# Editing a nanobody against a Pedobacter Arm domain

The target is an Arm DNA-binding domain-containing protein from Pedobacter.

Target sequence: MKKHCKLSILFWLWKAKAAKDGKAPIYARLTIDNENVEMSTGRKVLPEFWDNNSKTVKEKGVEGKKTNSHLRDMTVDSERLYTVLQSRYDQIDPGLLKMLYKNPFDQKLKLQWKKKFYPR

Starting nanobody, numbered sequentially along the chain: QVQLQESGGGLVQAGGSLRLSCAASGTTLSDNFGGWYRQAPGKERELVASIFGVGITNYADSVKGRFTISRDNAKNTVYLQMNSLKPEDTAVYYCAVLVLSPGGFAGSKIYWGQGTQVTVSS

Backbone model:
């Protein structure tokens, strides 16, 4: 059974990068096999409203609901993208997933990624 | 053979709107990335927006909130809705498709349309 074929996504709060308003950015860690990368979710929350057990925002207002919906969308989109890549390639690392999620048309990073993770 | 045909460009006054269309043939957009680039005179071609799936969209900072990329899989077409246009949006707009190669990601290829002129007057 190939465990390295499963995508894992974990949201976490980067408290050390809190802004002047006290809100800290939420990051996503993408893991495939024994490799991971991290990417910004573009969302920030006060640390007191972050539920580290459920990895969601516990605030019930409009902002909290929007943030939780965004995190769900990132999960669904990342999993769909991973499924498409798996239909095309035998080996997929989380760096490729992040690159395609954030900037799919960056040809410079494509060559870097090829040499590191998909030698031919 | 992949071919991309842009339409919808033209002359518009500042504050106006245009909708660009890009019809693709020779590939299916649903499992590939679609995008729009623009190139103003004397500048490098820059990414304006890209789309994959229902929620993976990316926008240049200069167009966020004003432009919306979308697609219609039944028509195999990518759209760019451009609102609140400014003179600095004046450029040739190019449709792009990133086709994920079956021979490995390094063999993936970007295909380009011919471009459509957008001119925003003050």
């Amino acid at each position: 059974m190939k465990k390295h074929c499963k995508l894992s996504i974990l949201f976490w709060l980067w408290k050390a990068k809190a802004a002047k308003d006290g809100k800290a950015p939420i990051y996503a860690r993408l893991t495939i096999d024994n490799e991971n990368v991290e990417m910004s979710t573009g969302r920030k929350v006060l640390p007191e409203f972050w539920d580290n057990n459920s990895k969601t925002v516990k605030e019930k207002g409009v902002e909290g609901k929007k943030t939780n919906s965004h995190l769900r969308d990132m999960t669904v989109d990342s999993e769909r993208l991973y499924t498409v890549l798996q239909s095309r390639y035998d080996q997929i690392d989380p760096g490729l997933l992040k690159m395609l999620y954030k900037n799919p048309f960056d040809q410079k990073l494509k060559l870097q990624w090829k040499k590191k993770f998909y030698p031919r | 053979q992949v071919q991309l045909q842009e339409s919808g460009g033209g002359l518009v006054q500042a504050g106006g709107s245009l909708r660009l269309s890009c019809a693709a043939s020779g590939t299916t957009l649903s499992d590939n990335f679609g995008g729009w680039y623009r190139q103003a005179p004397g500048k490098e071609r820059e990414l304006v927006a890209s789309i994959f799936g229902v929620g993976i969209t990316n926008y240049a900072d200069s167009v966020k909130g004003r432009f919306t990329i979308s697609r219609d899989n039944a028509k195999n077409t990518v759209y760019l809705q451009m609102n609140s246009l400014k003179p600095e949006d004046t450029a040739v707009y190019y449709c792009a498709v990133l086709v994920l190669s079956p021979g490995g990601f390094a063999g993936s290829k970007i295909y380009w349309g011919q471009g459509t002129q957008v001119t925003v007057s003050s």

Nothing here is measured in a lab: every structure and outcome is a computed prediction.

## Trial 1: F52Y

The binder's F52, in CDR2, packs against L81 and V84 on a target helix. In the model, F52Y seems to enhance affinity, so this variant becomes the parent.

Y52 keeps target L81 and trades V84 for D77. A ring with a polar tip plausibly suits this boundary between greasy and acidic surface. Framework residues Y37 and L47 also pick up target N103, while some contacts with target Y101 and F105 lapse, so the benefit may not be entirely local.

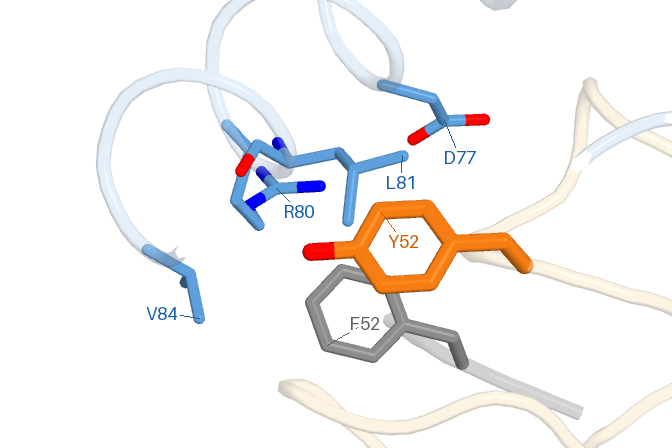
F52Y near target D77, R80, L81 and V84, with the old side chain gray, the new one orange and target residues blue. Each close-up shows one of several predicted models, with close polar atoms joined by dashes; the description keeps to bonds found in a majority of the models.

## Trial 2: D31P/F33V

In the binder's CDR1, D31 only grazes target V84, while F33 rests on target L81, L100 and P104. Relative to the parent, D31P/F33V greatly weakens the predicted association and is dropped.

The model cannot place this variant reliably. Valine may underfill the hydrophobic patch, or proline may distort the loop; the pair cannot separate these explanations.

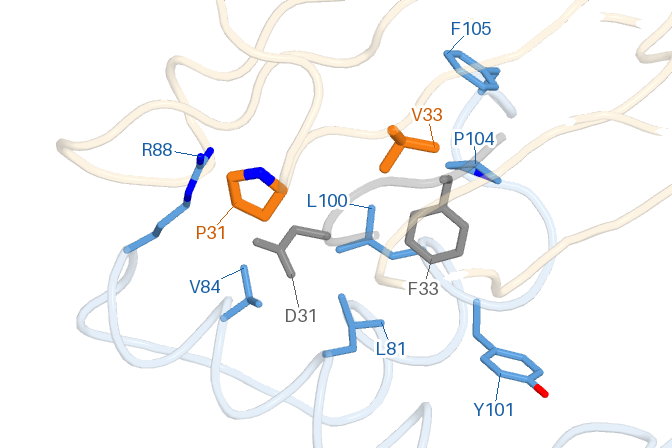
Binder edits F33V and D31P near target L81, V84, L100 and P104.

## Trial 3: D31F/F105Y

Binder D31 again starts from a glancing contact with target V84. The binder's F105, in CDR3, lies against target Y89, L96, L109, K110 and W113. The short version for D31F/F105Y: much worse predicted binding, and the parent stays.

No dependable complex emerges. A hydroxyl could be costly in that largely nonpolar site, but so could replacing an aspartate with a bulky ring in CDR1.

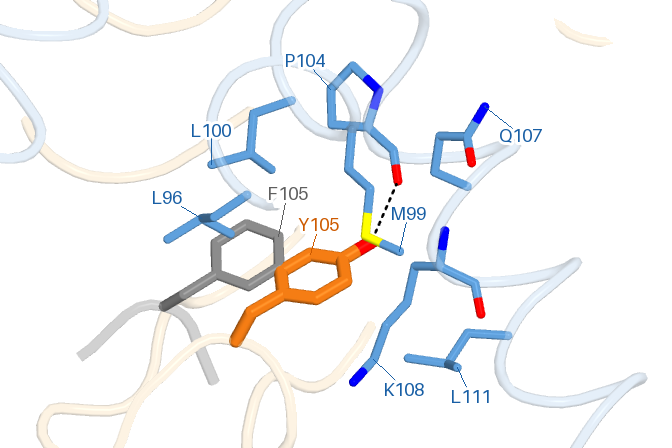
Binder edit F105Y with target L96, M99, L100 and P104.

## Trial 4: I56S

Binder I56, in CDR2, packs against target D77 and Y101. Predicted binding after I56S is reduced, so the edit is set aside.

S56 keeps both neighbors and hydrogen bonds to each, while the framework loses its contacts with target N103 and L47's contact with target F105. The local contacts don't explain the decline, and extra hydrogen bonds evidently guarantee nothing.

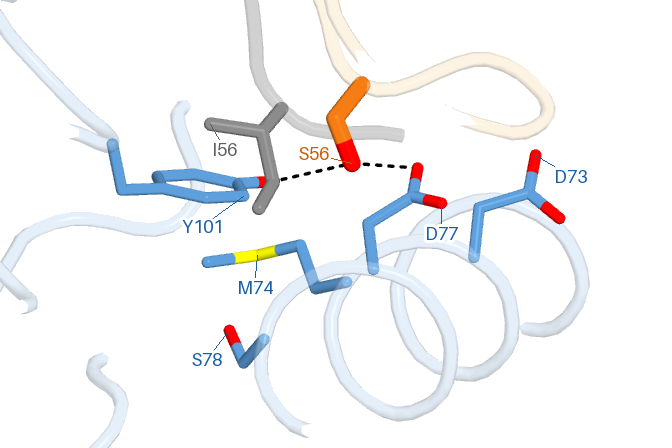
Binder edit I56S beside target M74, D77 and Y101.

## Trial 5: F33W/Y52N

Binder F33 covers target L81, L100 and P104, and binder Y52 covers target D77 and L81. With F33W/Y52N, binding is expected to decrease relative to the parent, which is retained.

W33 keeps that packing and adds a hydrogen bond to the backbone of target L100. N52 only brushes the surface, and binder V54 loses target D73 and D77. Removing the ring at 52 may loosen CDR2, though the tryptophan could share the blame.

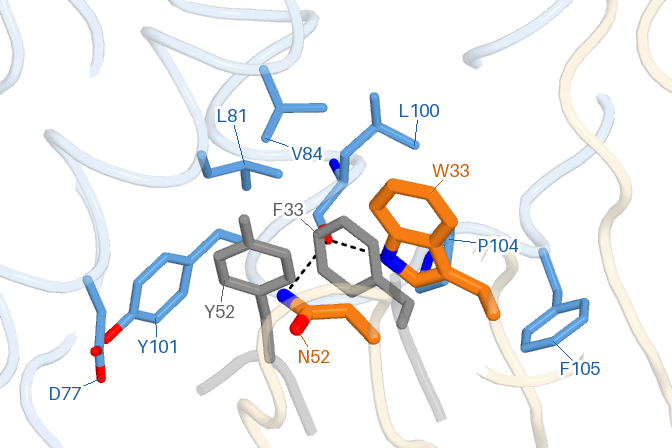
Binder edits F33W and Y52N near target D77, L81, L100 and P104.

## Trial 6: N58Q

Binder N58, in CDR2, packs on target K102 and hydrogen bonds to its backbone. Once N58Q is made, the binder is predicted to grip about as tightly as the parent, which stays in place.

The longer Q58 loses that bond and only skims target Y101 and K102, suggesting the bond contributes little.

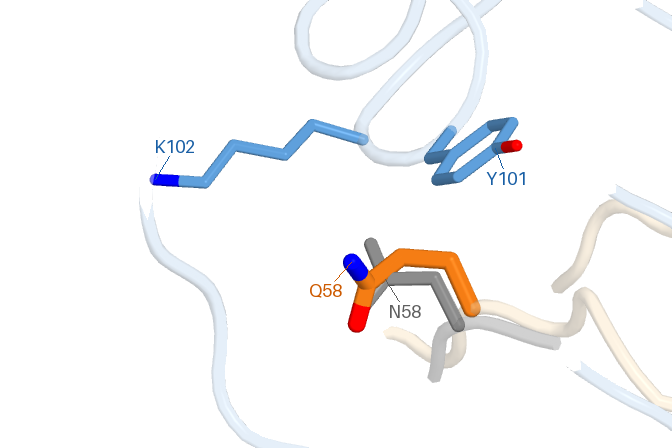
Binder edit N58Q next to target Y101 and K102.

## Trial 7: G35S/I56T

Binder G35, at the end of CDR1, has marginal contact with target F105, and binder I56 sits on target D77 and Y101. G35S/I56T seems to diminish modelled affinity sharply and is not kept.

There is no trustworthy pose to inspect. A side chain at 35 might crowd target F105 or the nanobody's own core, but threonine's part is unknown.

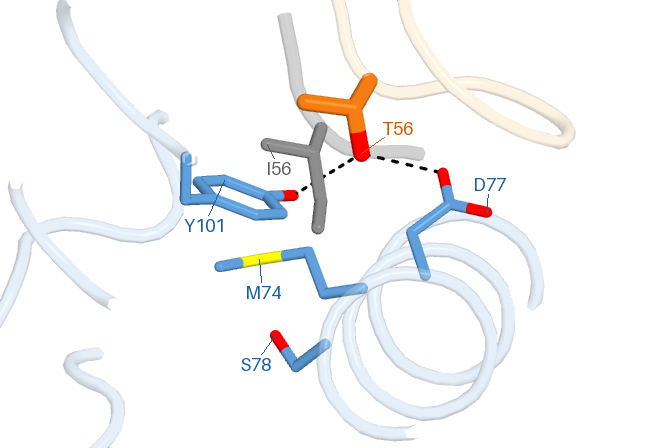
Binder edit I56T near target M74, D77 and Y101.

## Trial 8: D31F/F105V

Binder D31 lightly touches target V84, and binder F105 contacts target Y89, L96, L109, K110 and W113. Relative to the parent, D31F/F105V leaves the predicted association far weaker, so it is discarded.

The binder's placement is uncertain. Valine would cover less of this site, but D31F is shared with trial 3 and could account for both results.

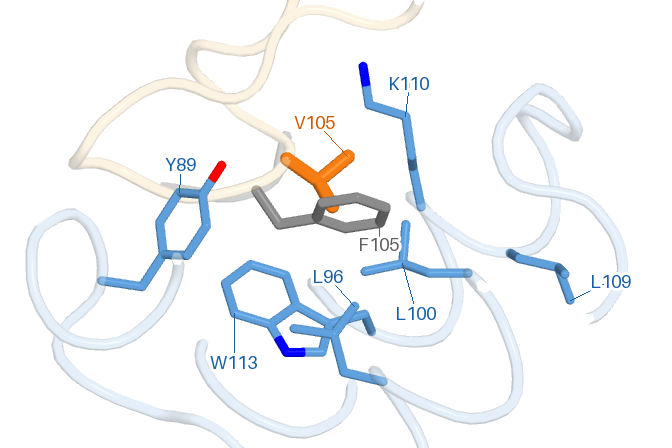
Binder edit F105V, laid onto the earlier design's pose, among target Y89, L96, K110 and W113.

## Trial 9: G34N/L98I

Binder G34, in CDR1, is just within reach of target F105, while CDR3's L98 packs on the target's P104–F105 loop. The short version for G34N/L98I: binding is predicted to be much worse, and neither edit carries over.

No convincing arrangement is found. Isoleucine is the more conservative change, so I suspect asparagine lacks room at 34, though neither edit is tested alone.

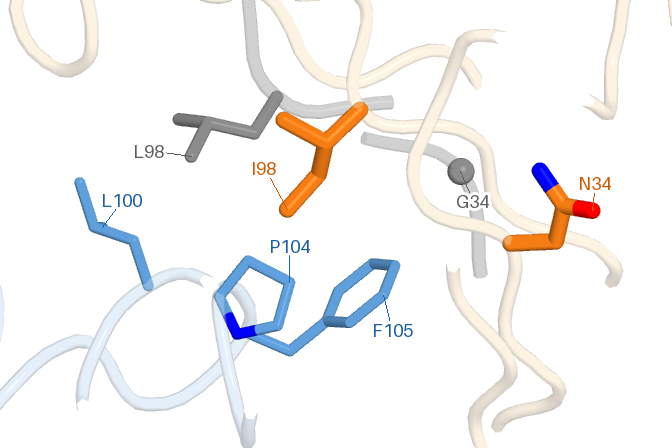
Binder edits L98I and G34N near target L100, P104 and F105.

## Trial 10: G55S/A106P

Binder G55 (CDR2) and A106 (CDR3) make backbone hydrogen bonds to target D77 and K110, respectively. Predicted binding after G55S/A106P is greatly improved, and this is the new parent.

S55 keeps its backbone bond and adds hydrogen bonds to target D77 and the backbone of D73 and M74. P106 loses the K110 bond but settles against target Y89, L96 and W113, taking over the first two from binder F105. A small hydroxyl suits the acidic helix face, and proline offers nonpolar surface while probably stiffening CDR3. Either or both could drive the gain.

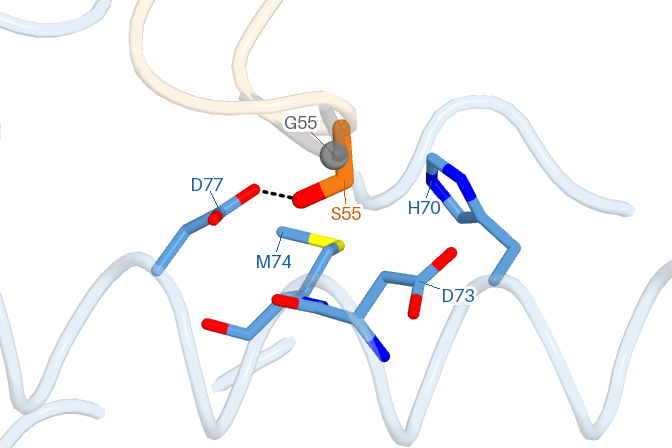
Binder edit G55S against target H70, D73, M74 and D77.

## Trial 11: S50G/L98Q

Binder S50, in CDR2, touches target P104, and binder L98 packs on target P104 and F105. With S50G/L98Q, binding is expected to fall far below that of the parent, which stands.

G50 makes no lasting contact. Q98 keeps target F105 and hydrogen bonds to K110, but target P104 loses both partners. Binder S101 and P106 also let go of target Y89 and W113, respectively. A new polar bond probably cannot repay this lost packing.

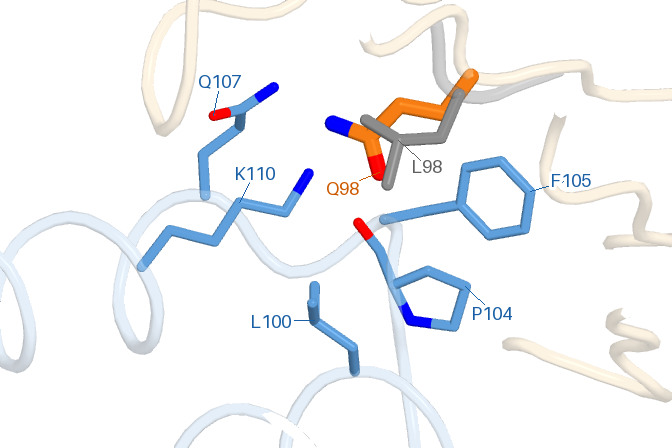
Binder edit L98Q near target P104, F105 and K110.

## Trial 12: N58Q

In the current parent, binder N58 still packs on target K102 and bonds to its backbone. Once N58Q is made here, the modelled grip is about as tight as before, and the edit is not adopted.

Q58 again only skims target Y101 and K102. Seeing this in two backgrounds suggests the contact is dispensable.

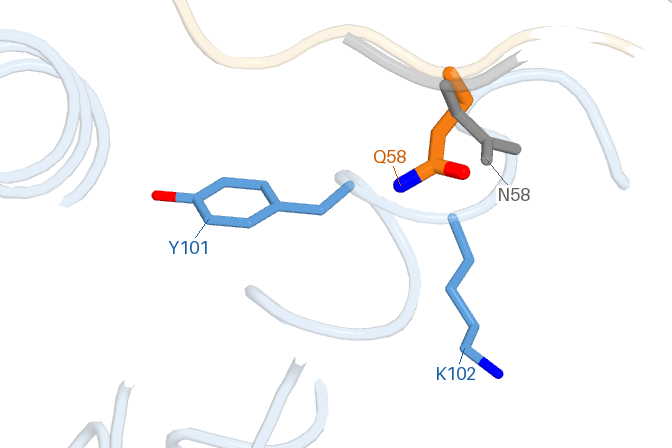
Binder edit N58Q alongside target Y101 and K102.

## Trial 13: F33W

Binder F33 now packs on target L81, L100, Y101 and P104. F33W seems to diminish predicted affinity, so phenylalanine stays.

W33 keeps the other partners but loses target Y101. The larger ring probably fits this patch less well, which may also have contributed in trial 5.

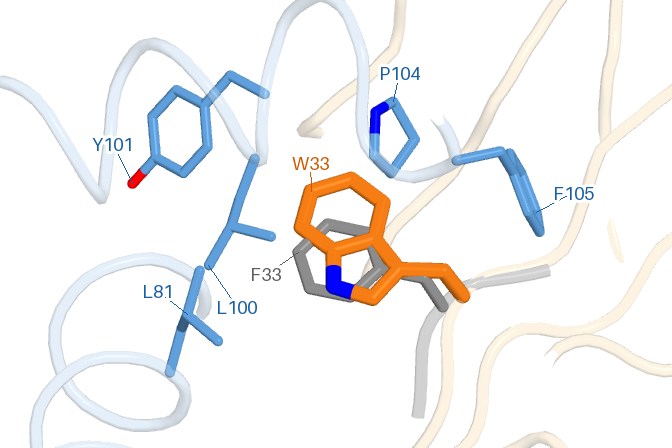
Binder edit F33W among target L81, L100, Y101 and P104.

## Trial 14: I56S/L98I

Binder I56 lies against target M74, D77 and Y101, and binder L98 against target P104 and F105. Relative to the parent, I56S/L98I strengthens the predicted association, and both edits carry forward.

S56 packs on target Y101 and bonds to its backbone, while I98 keeps leucine's partners. Binder F33, L47 and S50 all gain contact with target F105, although S50 leaves P104 and S55 loses its bonds to target D73 and M74.

Closer packing around target F105 may explain the gain. I56S alone was unfavorable in trial 4, so either I98 compensates or the newer background, with S55 next door, changes what position 56 needs.

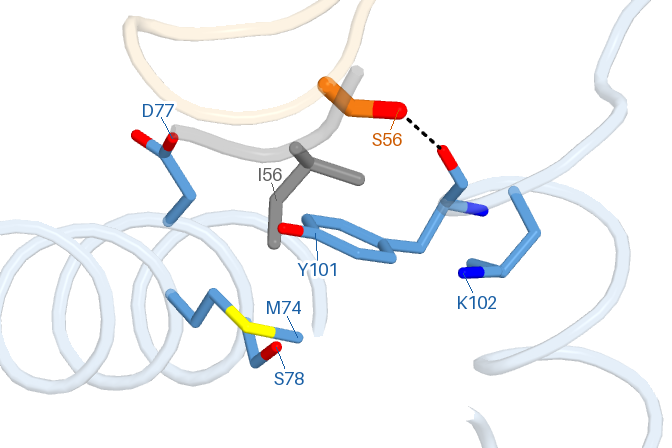
Binder edit I56S near target M74, D77, Y101 and K102.

## Trial 15: G104N

Binder G104, in CDR3, has only faint contact with target Y89 and Y118. The short version for G104N: no real change in predicted binding, so the parent is kept.

N104 still just grazes target Y89, and binder P102 picks up target R88. The position is probably too peripheral for an amide to matter.

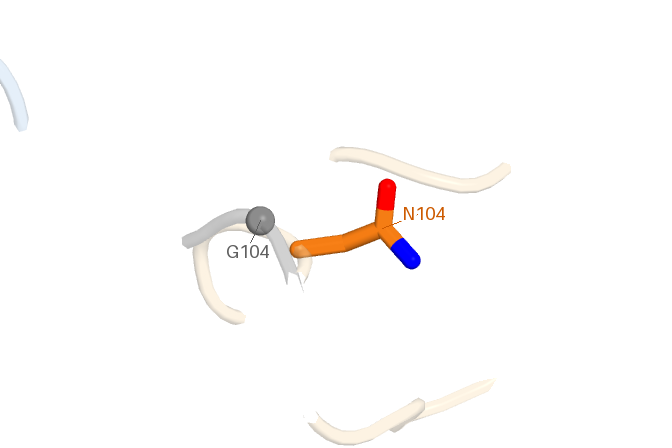
Binder edit G104N, with no target residue close enough to be drawn.

## Trial 16: S55G/P106A

Binder S55 packs on target D73 and M74 and hydrogen bonds to D77 and Y101. Binder P106 lies against target Y89, L96, W113 and Y118. Predicted binding after S55G/P106A is severely reduced, and the parent stays.

Undoing trial 10's edits leaves no reliable pose. That supports the pair's importance without showing which member matters more.

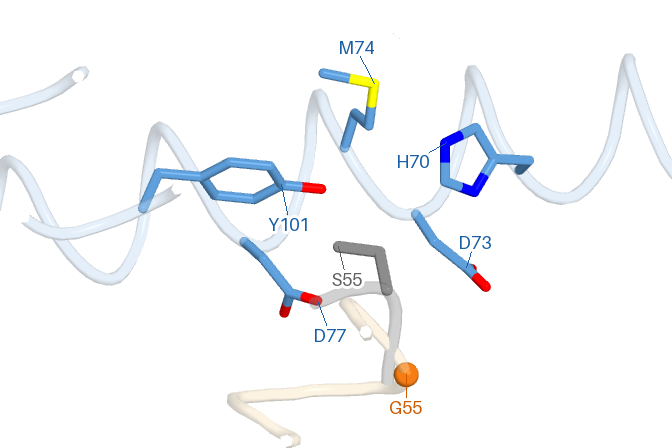
Binder edit S55G near target D73, M74, D77 and Y101.

## What the predictions favor

The best design comes from trial 14 and carries F52Y/G55S/I56S/L98I/A106P. It is predicted to bind far better than the start, with a confidently modelled interface.

Final sequence: QVQLQESGGGLVQAGGSLRLSCAASGTTLSDNFGGWYRQAPGKERELVASIYGVSSTNYADSVKGRFTISRDNAKNTVYLQMNSLKPEDTAVYYCAVIVLSPGGFPGSKIYWGQGTQVTVSS

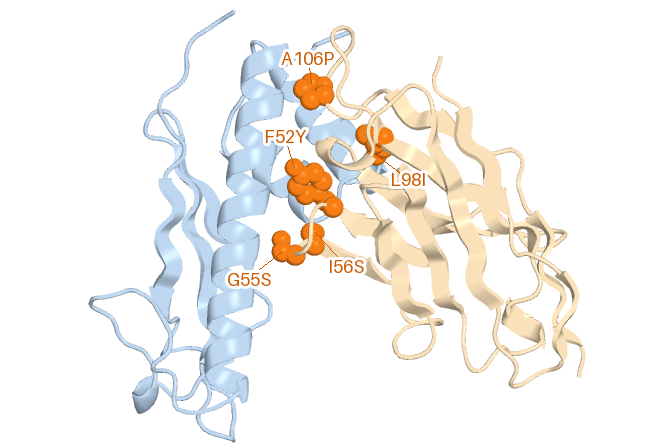
The whole final complex, with the target pale blue, the binder pale orange and side chains that differ from the start as orange spheres.

Around target L81, L100, P104 and F105, the predictions favor closely fitted nonpolar side chains. That means phenylalanine over tryptophan at binder 33 and leucine or isoleucine at 98, with framework Y37 and L47 helping to enclose target F105.

Along the target helix bearing D73, D77 and L81, they favor tyrosine at binder 52 and a small hydrogen-bonding serine at 55. Serine at 56 is supported only alongside S55, I98 and P106.

At target Y89, L96 and W113, they favor a compact, nonpolar proline at binder 106, tested only together with S55. Beside it, binder F105 covers target K110, K114 and Y118. Binder positions 58 and 104 tolerate the amides tried but gain nothing.

Be wary of enlarging binder G34 or G35, replacing D31 (which ends up salt-bridged to target R88), shrinking the rings at 33, 52 or 105, or combining glycine at 50 with a polar residue at 98. These warnings all come from paired edits, so the individual culprits remain uncertain.